Side-chain changes in a minibinder against a DjlA N-terminal domain protein

The binder covers a largely helical surface of the co-chaperone DjlA N-terminal domain-containing protein from Myxococcota, where aliphatic and aromatic side chains are bordered by charged ones. The 70-residue minibinder lays its first helix along this surface, with further contacts from its second and third helices.

Target sequence: MHEQDKAILQSLVSVAWADGAFEQREREMLEALIESFGASEEDAVEIRTYADKERTLEDIPLTELSADDRRLLIQHAVVLSWVDGVQHEKEIQFLERLREQLNIPEDEAKSLIEVANHRAKNLLKLLEEEAAKE

Starting binder: NRRRRFYMFAGDMLTLQLIYEFNPDPSEKEIADVRREVFEVFKEFIKDEDNFDPKEFYEKAKEIVEKYFQ

In silico complex, binder last:
Amino acid sequence: MHEQDKAILQSLVSVAWADGAFEQREREMLEALIESFGASEEDAVEIRTYADKERTLEDIPLTELSADDRRLLIQHAVVLSWVDGVQHEKEIQFLERLREQLNIPEDEAKSLIEVANHRAKNLLKLLEEEAAKE
Amino acid sequence: NRRRRFYMFAGDMLTLQLIYEFNPDPSEKEIADVRREVFEVFKEFIKDEDNFDPKEFYEKAKEIVEKYFQ
């Protein structure tokens, strides 16, 4: 796993903790990310250990994140907000707090959130269509 | 199936990370083309969830991105 991918995953753990409780569902999603990103066992243990402690948005390792990484992170946070199949209003308010923490200009963040919402809804639709064929 | 959804979301997030590694300013068309191709691979893997291997999926997604931006 690349160092930047690890910083992104740790940041997403902080986002998940800060957006609510870090429960079974969030743990399952984290495992999917660890495995899909090709983490070594050592990196996986590090990320899981990071997730075992309560995190806040202030725990995001901003110095490890480039401007491009931060723009990717907010898009990933949008996608995760759809993980239950719907996006709730509290998650929209949470994304504004994340934008402020990442120092992303409002106009740019609005555009990034819009395109990420479209991508997440597209994925859900495709998954529903495939499930219907079974 | 929550597991299938989580791995698809994880795979899509990985795909975006890989795209930006090869092109720091990708167009929406480039992103859509790559995502569509990766989803076709995902469909092959989820036909038998018991045999789904995230590392094999990762390597296939990487190959798609590398070929597209070579």

All structures and binding outcomes here are computed predictions, not measurements. Each variant is made from, and compared with, the best design so far, called the template. Changed residues always belong to the binder.

1. Modeling suggests that, with histidine in place of Tyr20, arginine in place of Lys43, glycine in place of Pro54 and alanine in place of Val65, the binder gains affinity. His20, late in helix 1, still rests against target Leu72 and adds a hydrogen bond to target Asp68. Arg43 preserves the salt bridge to target Glu130, Gly54 largely gives up contact with target Glu35, and position 65 stays off the interface. No single change can be credited, and all four enter the template.

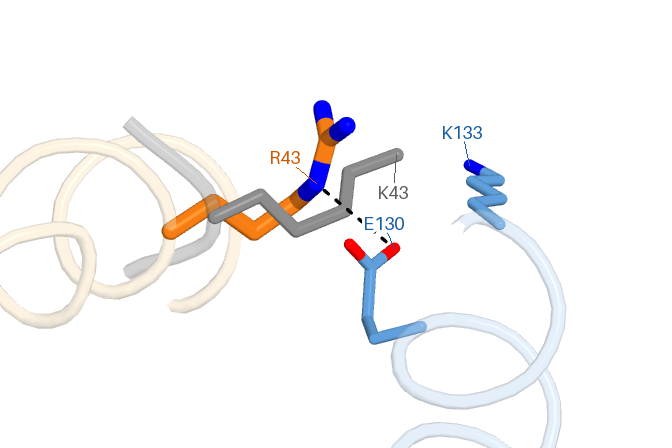
Arginine in place of Lys43 near target Glu130 and Lys133, with the old side chain gray, the new one orange and target residues blue. The close-ups each come from a single predicted structure, whose polar contacts are dashed; the text goes by what most predictions agree on, which may be fewer bonds.

2. With glutamate in place of Met13 and lysine in place of each of Leu14, Glu28 and Gly54, predicted binding strength is far lower than for the template. The variant cannot be placed reliably on the target. In the template, Met13 and Leu14 of helix 1 cover target Leu33, Phe37, His76 and Leu80, so the cost of burying charges in this mostly nonpolar patch is a likely cause.

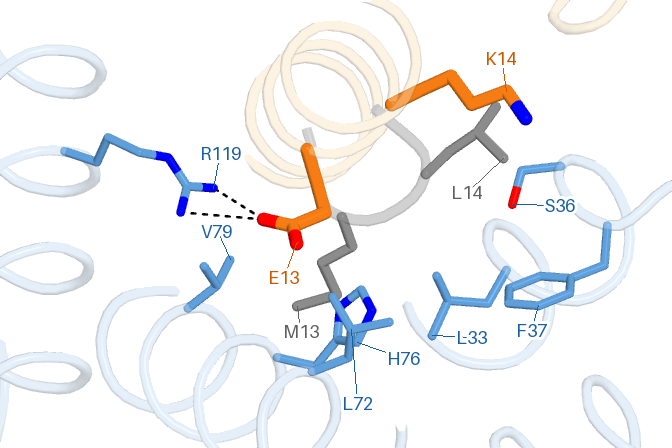
Glutamate in place of Met13 and lysine in place of Leu14, with target Leu33, Phe37 and His76.

3. The variant with glutamate in place of Arg2, phenylalanine in place of Arg5, alanine in place of Phe9 and arginine in place of His20 is a weaker predicted binder than the template. Glu2 and Arg20 form salt bridges with target Arg25 and Asp69, respectively. Ala9 scarcely reaches the pocket that Phe9 fills among target Val79, Trp82, Val83, Leu123 and Leu124. Phe5 takes over part of that surface, apparently without compensating, and lacks the hydrogen bond from Arg5 to the target Val83 backbone.

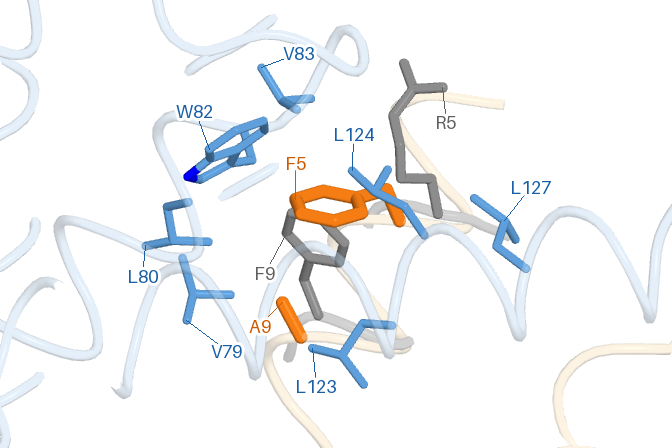
Phenylalanine in place of Arg5 and alanine in place of Phe9, with target Val79, Trp82 and Val83.

4. With tryptophan in place of Ala10, asparagine in place of Gln17, phenylalanine in place of Arg35 and threonine in place of Phe52, the design is expected to prove a far inferior binder. It adopts a different pose, without the hydrogen bonds to target His76, Arg119 and Asn122. Ala10 sits against target Ala32 and Leu33, whereas Trp10 reaches target Ala16, Phe22 and Glu26, suggesting that the original arrangement has no room for the indole.

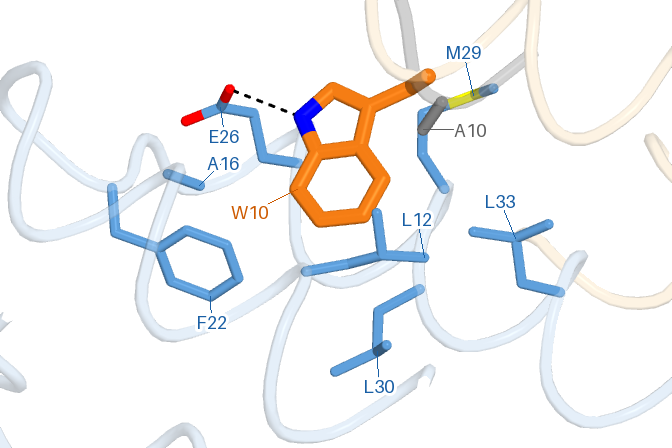
Tryptophan in place of Ala10 near target Phe22, Glu26 and Leu33, with the old binder laid onto the new pose.

5. Modeling suggests that, with tryptophan in place of Glu28 and histidine in place of Lys62, the binder retains its affinity. The original residues, in helices 2 and 3, only graze target Val115 and His2, and neither replacement makes a lasting contact. Both sites appear peripheral, and the template is unchanged.

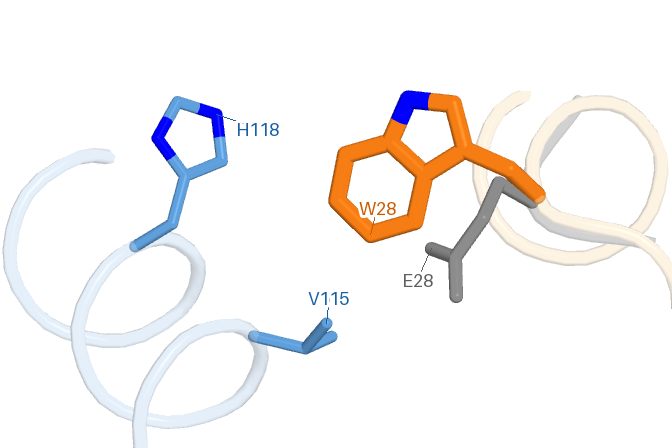
Tryptophan in place of binder Glu28, with target Val115 and His118.

6. For the variant with arginine in place of Leu14, leucine in place of Glu21, methionine in place of Tyr58 and glutamate in place of Lys62, computed binding strength is lower than for the template. Arg14 keeps contact with target Phe37 and gains a salt bridge to target Asp5, while positions 21 and 62 lie clear of the target. Met58 in helix 3 touches target Ser36 instead of target Phe37 and Gly38. Poorer nonpolar cover of this patch may outweigh the new ion pair.

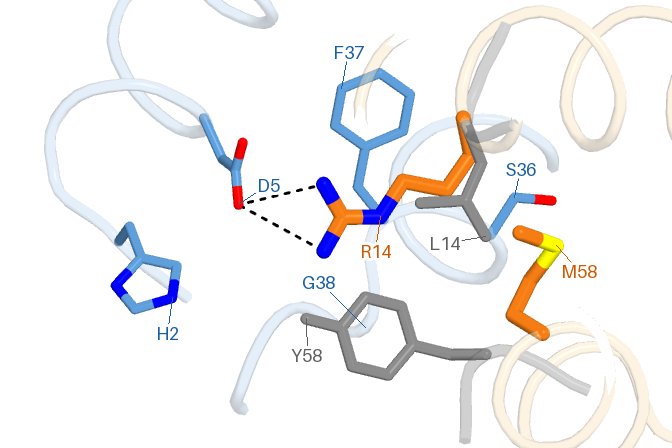
Arginine in place of Leu14 and methionine in place of Tyr58, with target Asp5, Ser36 and Phe37.

7. Set against the template, the variant with lysine in place of Arg35 and methionine in place of Tyr58 is predicted to bind more weakly. Arg35 in helix 2 lies against target Arg119 and donates hydrogen bonds to its backbone and to target Asn122. Lysine, lacking the flat guanidinium group, loses these interactions but still brings a positive charge near target Arg119. Met58 also loses most of the tyrosine's packing, so either change could be responsible.

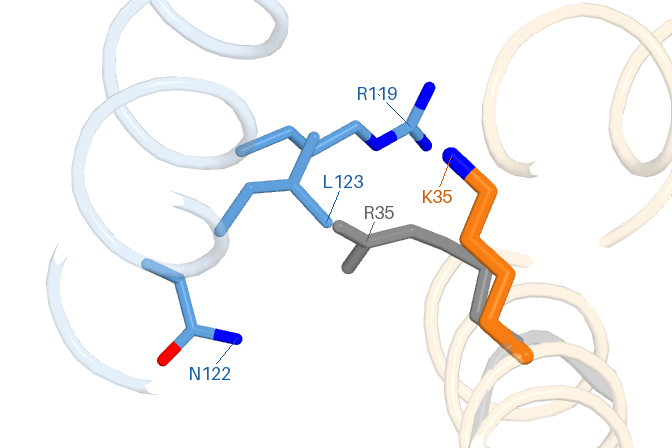
Lysine in place of Arg35, with target Arg119, Asn122 and Leu123.

8. With alanine in place of Phe9, phenylalanine in place of Gln17, serine in place of Glu28 and glutamine in place of Tyr58, a much inferior binder is expected. Ala9 vacates the hydrophobic pocket, Phe17 loses the hydrogen bond to target His76, and Gln58 touches target Phe37 but no longer target Gly38. Binder Arg35 also loses its hydrogen bonds, so the decline probably has several sources.

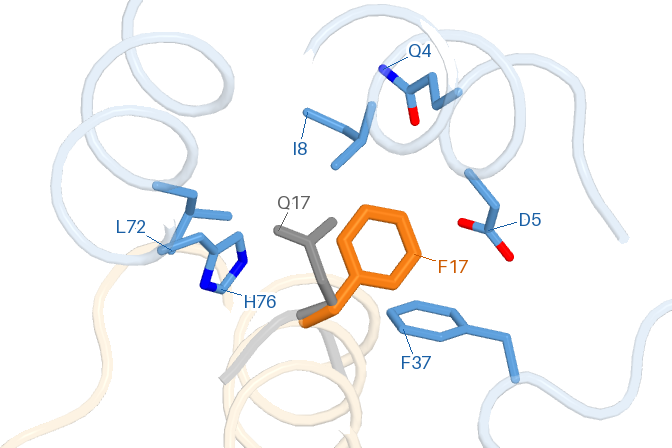
Phenylalanine in place of Gln17, with target Asp5, Phe37 and His76.

9. Modeling suggests that, with asparagine in place of Phe39 and valine in place of Tyr58, the binder loses much of its affinity. Phe39 in helix 2 leans on target Leu126 and Glu130, and Asn39 holds neither. Val58 keeps contact only with target Phe37, and the hydrogen bonds of binder Arg35 again disappear. The two rings plausibly brace helices 2 and 3 against the target.

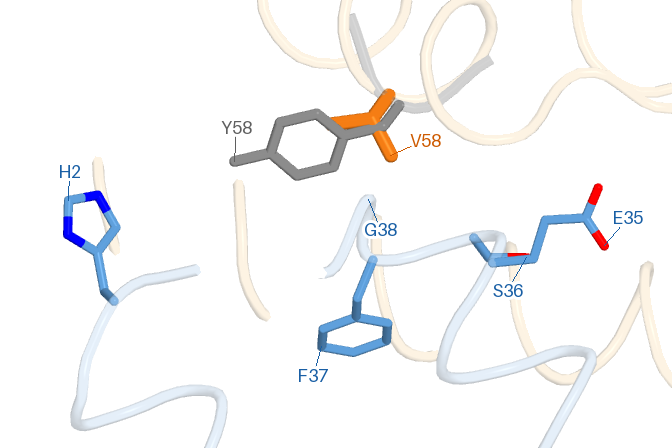
Valine in place of Tyr58, with target Ser36, Phe37 and Gly38.

10. With threonine in place of Arg5 and tryptophan in place of Met8, predicted binding strength seems level with the template. Thr5 still touches target Leu127 but loses the hydrogen bond to the target Val83 backbone. Trp8 retains the methionine's contacts with target Leu123, Leu126 and Leu127 and extends to target Glu130. These effects may cancel or may both be small, and neither change is kept.

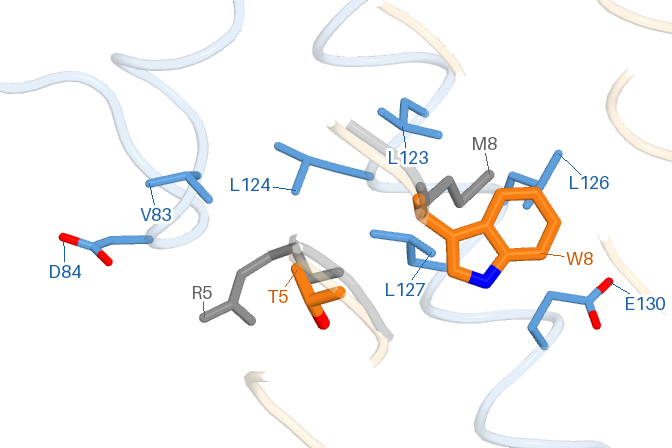
Tryptophan in place of Met8 and threonine in place of Arg5, with target Val83, Leu127 and Glu130.

11. The variant with isoleucine in place of Met13 and leucine in place of Arg36 is a stronger predicted binder than the template. Ile13 maintains contact with target Leu33, His76 and Leu80 and adds target Phe37, so its branched, less flexible side chain may fit the patch more closely. Position 36 in helix 2 makes no persistent target contact in either form, although an indirect contribution is possible. Both changes enter the template.

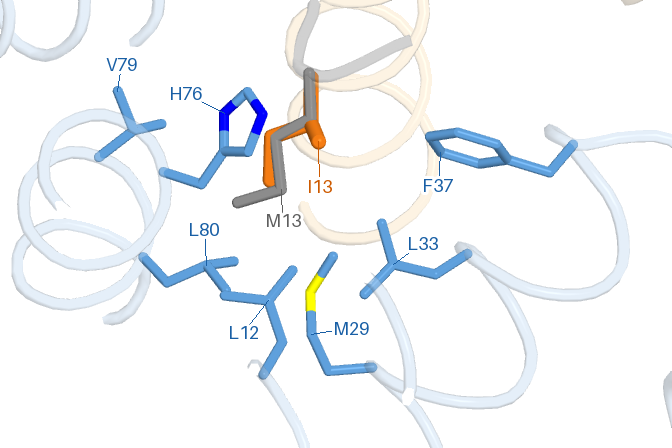
Isoleucine in place of Met13, with target Leu33, Phe37, His76 and Leu80.

12. With tyrosine in place of Phe6, leucine in place of Met8, tyrosine in place of His20 and lysine in place of Arg43, the design is expected to prove an equivalent binder. Tyr6 adds a hydrogen bond to target Asp84, Tyr20 loses the one to target Asp68, and Leu8 no longer reaches target Leu126. Lys43 still pairs with target Glu130. These exchanges appear to balance, and the template stands.

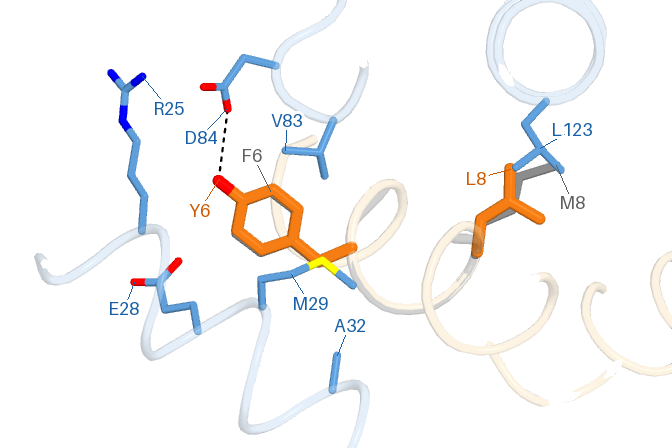
Tyrosine in place of Phe6 and leucine in place of Met8, with target Met29, Asp84 and Leu123.

13. Modeling suggests that, with valine in place of Phe9 and arginine in place of Ile13, the binder suffers a large loss of affinity. No dependable bound arrangement emerges, so new contacts cannot be assigned. Shrinking one hydrophobic side chain and charging its neighbor a helical turn away probably undermines the center of the interface.

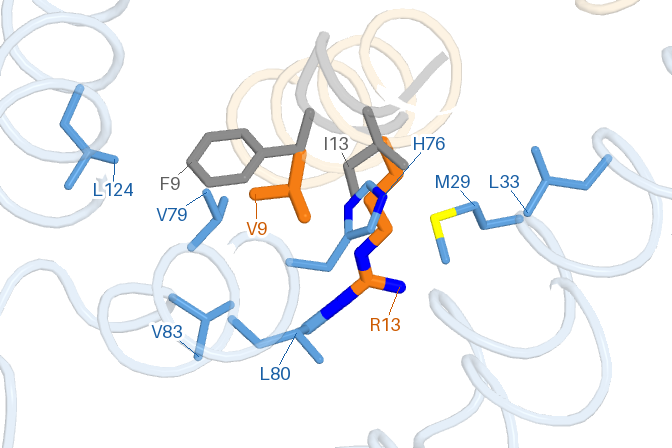
Valine in place of Phe9 and arginine in place of Ile13, with target Leu33, Val79 and Leu80.

14. For the variant with asparagine in place of Phe6 and tryptophan in place of Glu28, computed binding strength roughly matches the template. Phe6 contacts target Arg25, Glu28, Met29 and Val83, of which Asn6 keeps only Met29. Trp28 touches target Val115 as the glutamate does, and binder Asp12 gains a salt bridge to target Arg119. The ring at position 6 seems less important than its contacts imply. Neither change is adopted.

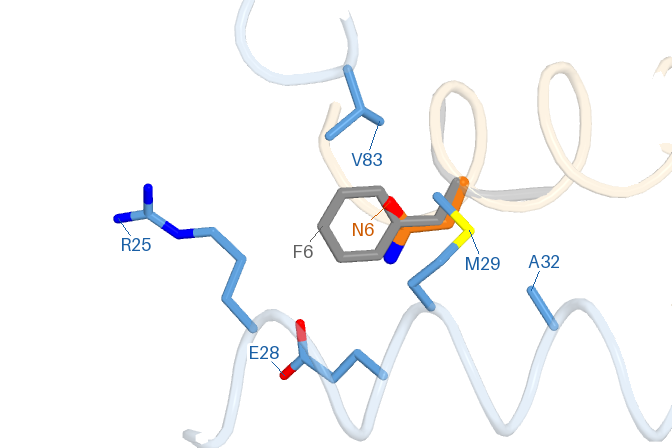
Asparagine in place of Phe6, with target Arg25, Glu28, Met29 and Val83.

15. Set against the template, the variant with phenylalanine in place of Arg2 and tyrosine in place of Phe9 is predicted to bind about equally well. Phe2 rests on target Arg25, removing both a like-charge approach to that residue and a salt bridge to target Glu28. Tyr9 stays against target Val79, Trp82 and Val83, trading contact with target Leu123 and Leu124 for a hydrogen bond to the target Ala120 backbone. The pocket apparently accepts either ring, and the template is retained.

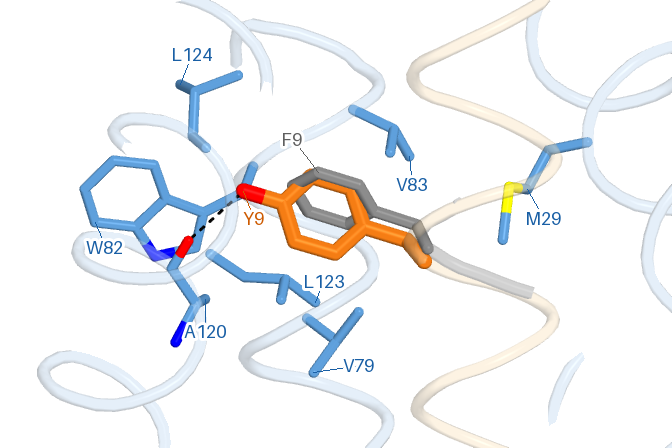
Tyrosine in place of Phe9, with target Val79, Trp82 and Ala120.

16. With glutamine in place of Arg4, methionine in place of Phe6, leucine in place of Gln17 and glycine in place of Lys55, a far inferior binder is expected. Met6 and Leu17 keep their predecessors' packing partners, but leucine cannot hydrogen-bond to target His76. Gln4 loses the salt bridge to target Glu134, and Gly55 loses contact with target Gly38. The missing polar interactions may explain the decline, and glycine could also loosen helix 3.

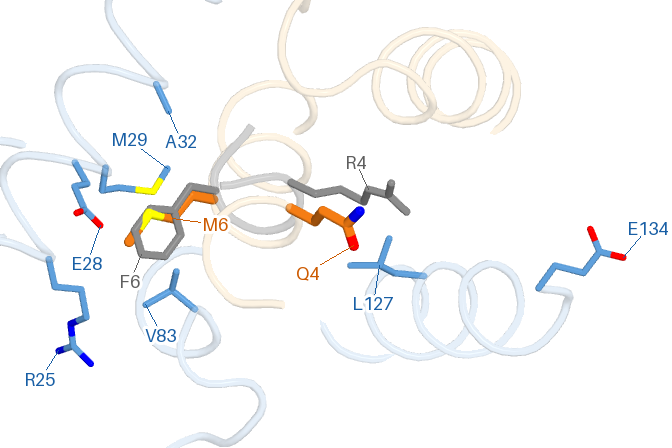
Methionine in place of Phe6 and glutamine in place of Arg4, with target Met29, Leu127 and Glu134.

17. Modeling suggests that, with alanine in place of Arg4, isoleucine in place of Phe9, serine in place of Leu14 and methionine in place of Phe52, the binder loses affinity. Ile9 touches target Met29 instead of the pocket around target Trp82, hinting that hydrophobicity alone is insufficient there. Ala4 forfeits the salt bridge to target Glu134, and loop residue Met52 leaves target Glu35. A new hydrogen bond from Ser14 to the target Ser36 backbone seems not to compensate.

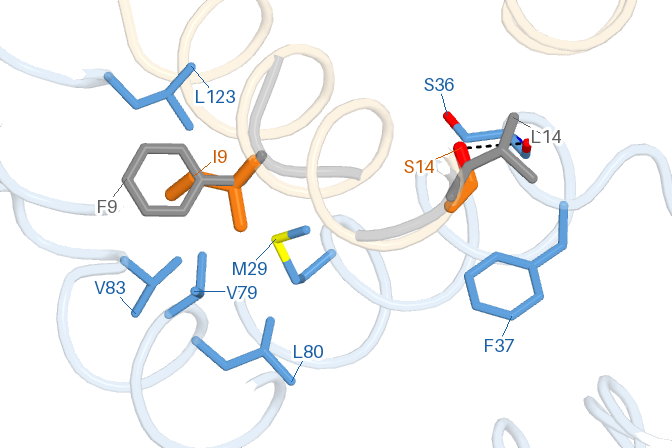
Isoleucine in place of Phe9 and serine in place of Leu14, with target Met29, Ser36 and Phe37.

18. With leucine in place of Phe6, phenylalanine in place of Tyr7, tyrosine in place of Met8 and valine in place of Phe39, predicted binding strength is lower than for the template. Leu6 loses target Arg25 and Val83, Phe7 lacks the hydroxyl that bonds to target Glu35, and Val39 reaches only target Leu126. Tyr8 gains a hydrogen bond to target Glu130, but the combined losses probably outweigh it.

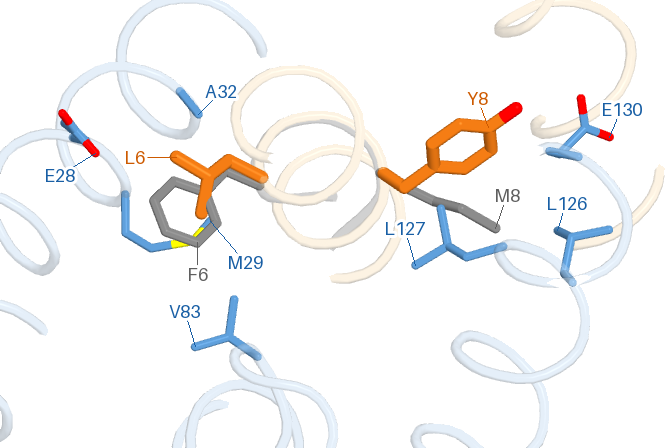
Leucine in place of Phe6 and tyrosine in place of Met8, with target Met29, Leu127 and Glu130.

The best design overall is variant 11, which carries His20, Arg43, Gly54 and Ala65 from variant 1 together with Ile13 and Leu36. Its interface is modeled with confidence, and its predicted binding is stronger than that of the starting design.

Final binder: NRRRRFYMFAGDILTLQLIHEFNPDPSEKEIADVRLEVFEVFREFIKDEDNFDGKEFYEKAKEIAEKYFQ

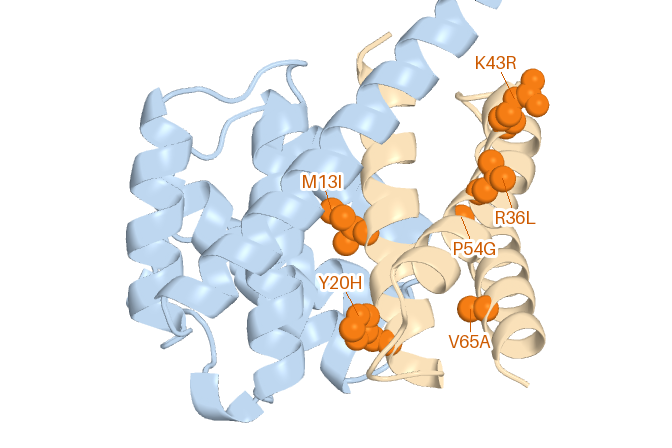
The final complex, with the target pale blue, the binder pale orange and side chains that differ from the start as orange spheres.

The predictions favor a binder whose first helix presents a well-fitted nonpolar face, although each positional preference is inferred from changes made in combination. Position 9 suits an aromatic ring, phenylalanine or tyrosine, against target Val79, Trp82 and Val83. Positions 13 and 14 suit aliphatic side chains, such as isoleucine and leucine, over target Leu33 and Phe37, and position 10 appears best kept small. Around this core, the favored designs keep Gln17 bonded to target His76, Arg35 bonded to the target Arg119 backbone, and Arg4 paired with target Glu134. They also keep the rings of Phe39 on target Leu126 and Tyr58 on target Phe37 and Gly38.

Binder positions 2, 5, 6, 8, 20, 28, 43 and 62 each tolerate at least one alternative. The predictions disfavor charge at positions 13 and 14, bulk at position 10, and nonaromatic residues at positions 9, 39 and 58. In these models, a new salt bridge or hydrogen bond at the rim does not make up for lost packing in the core.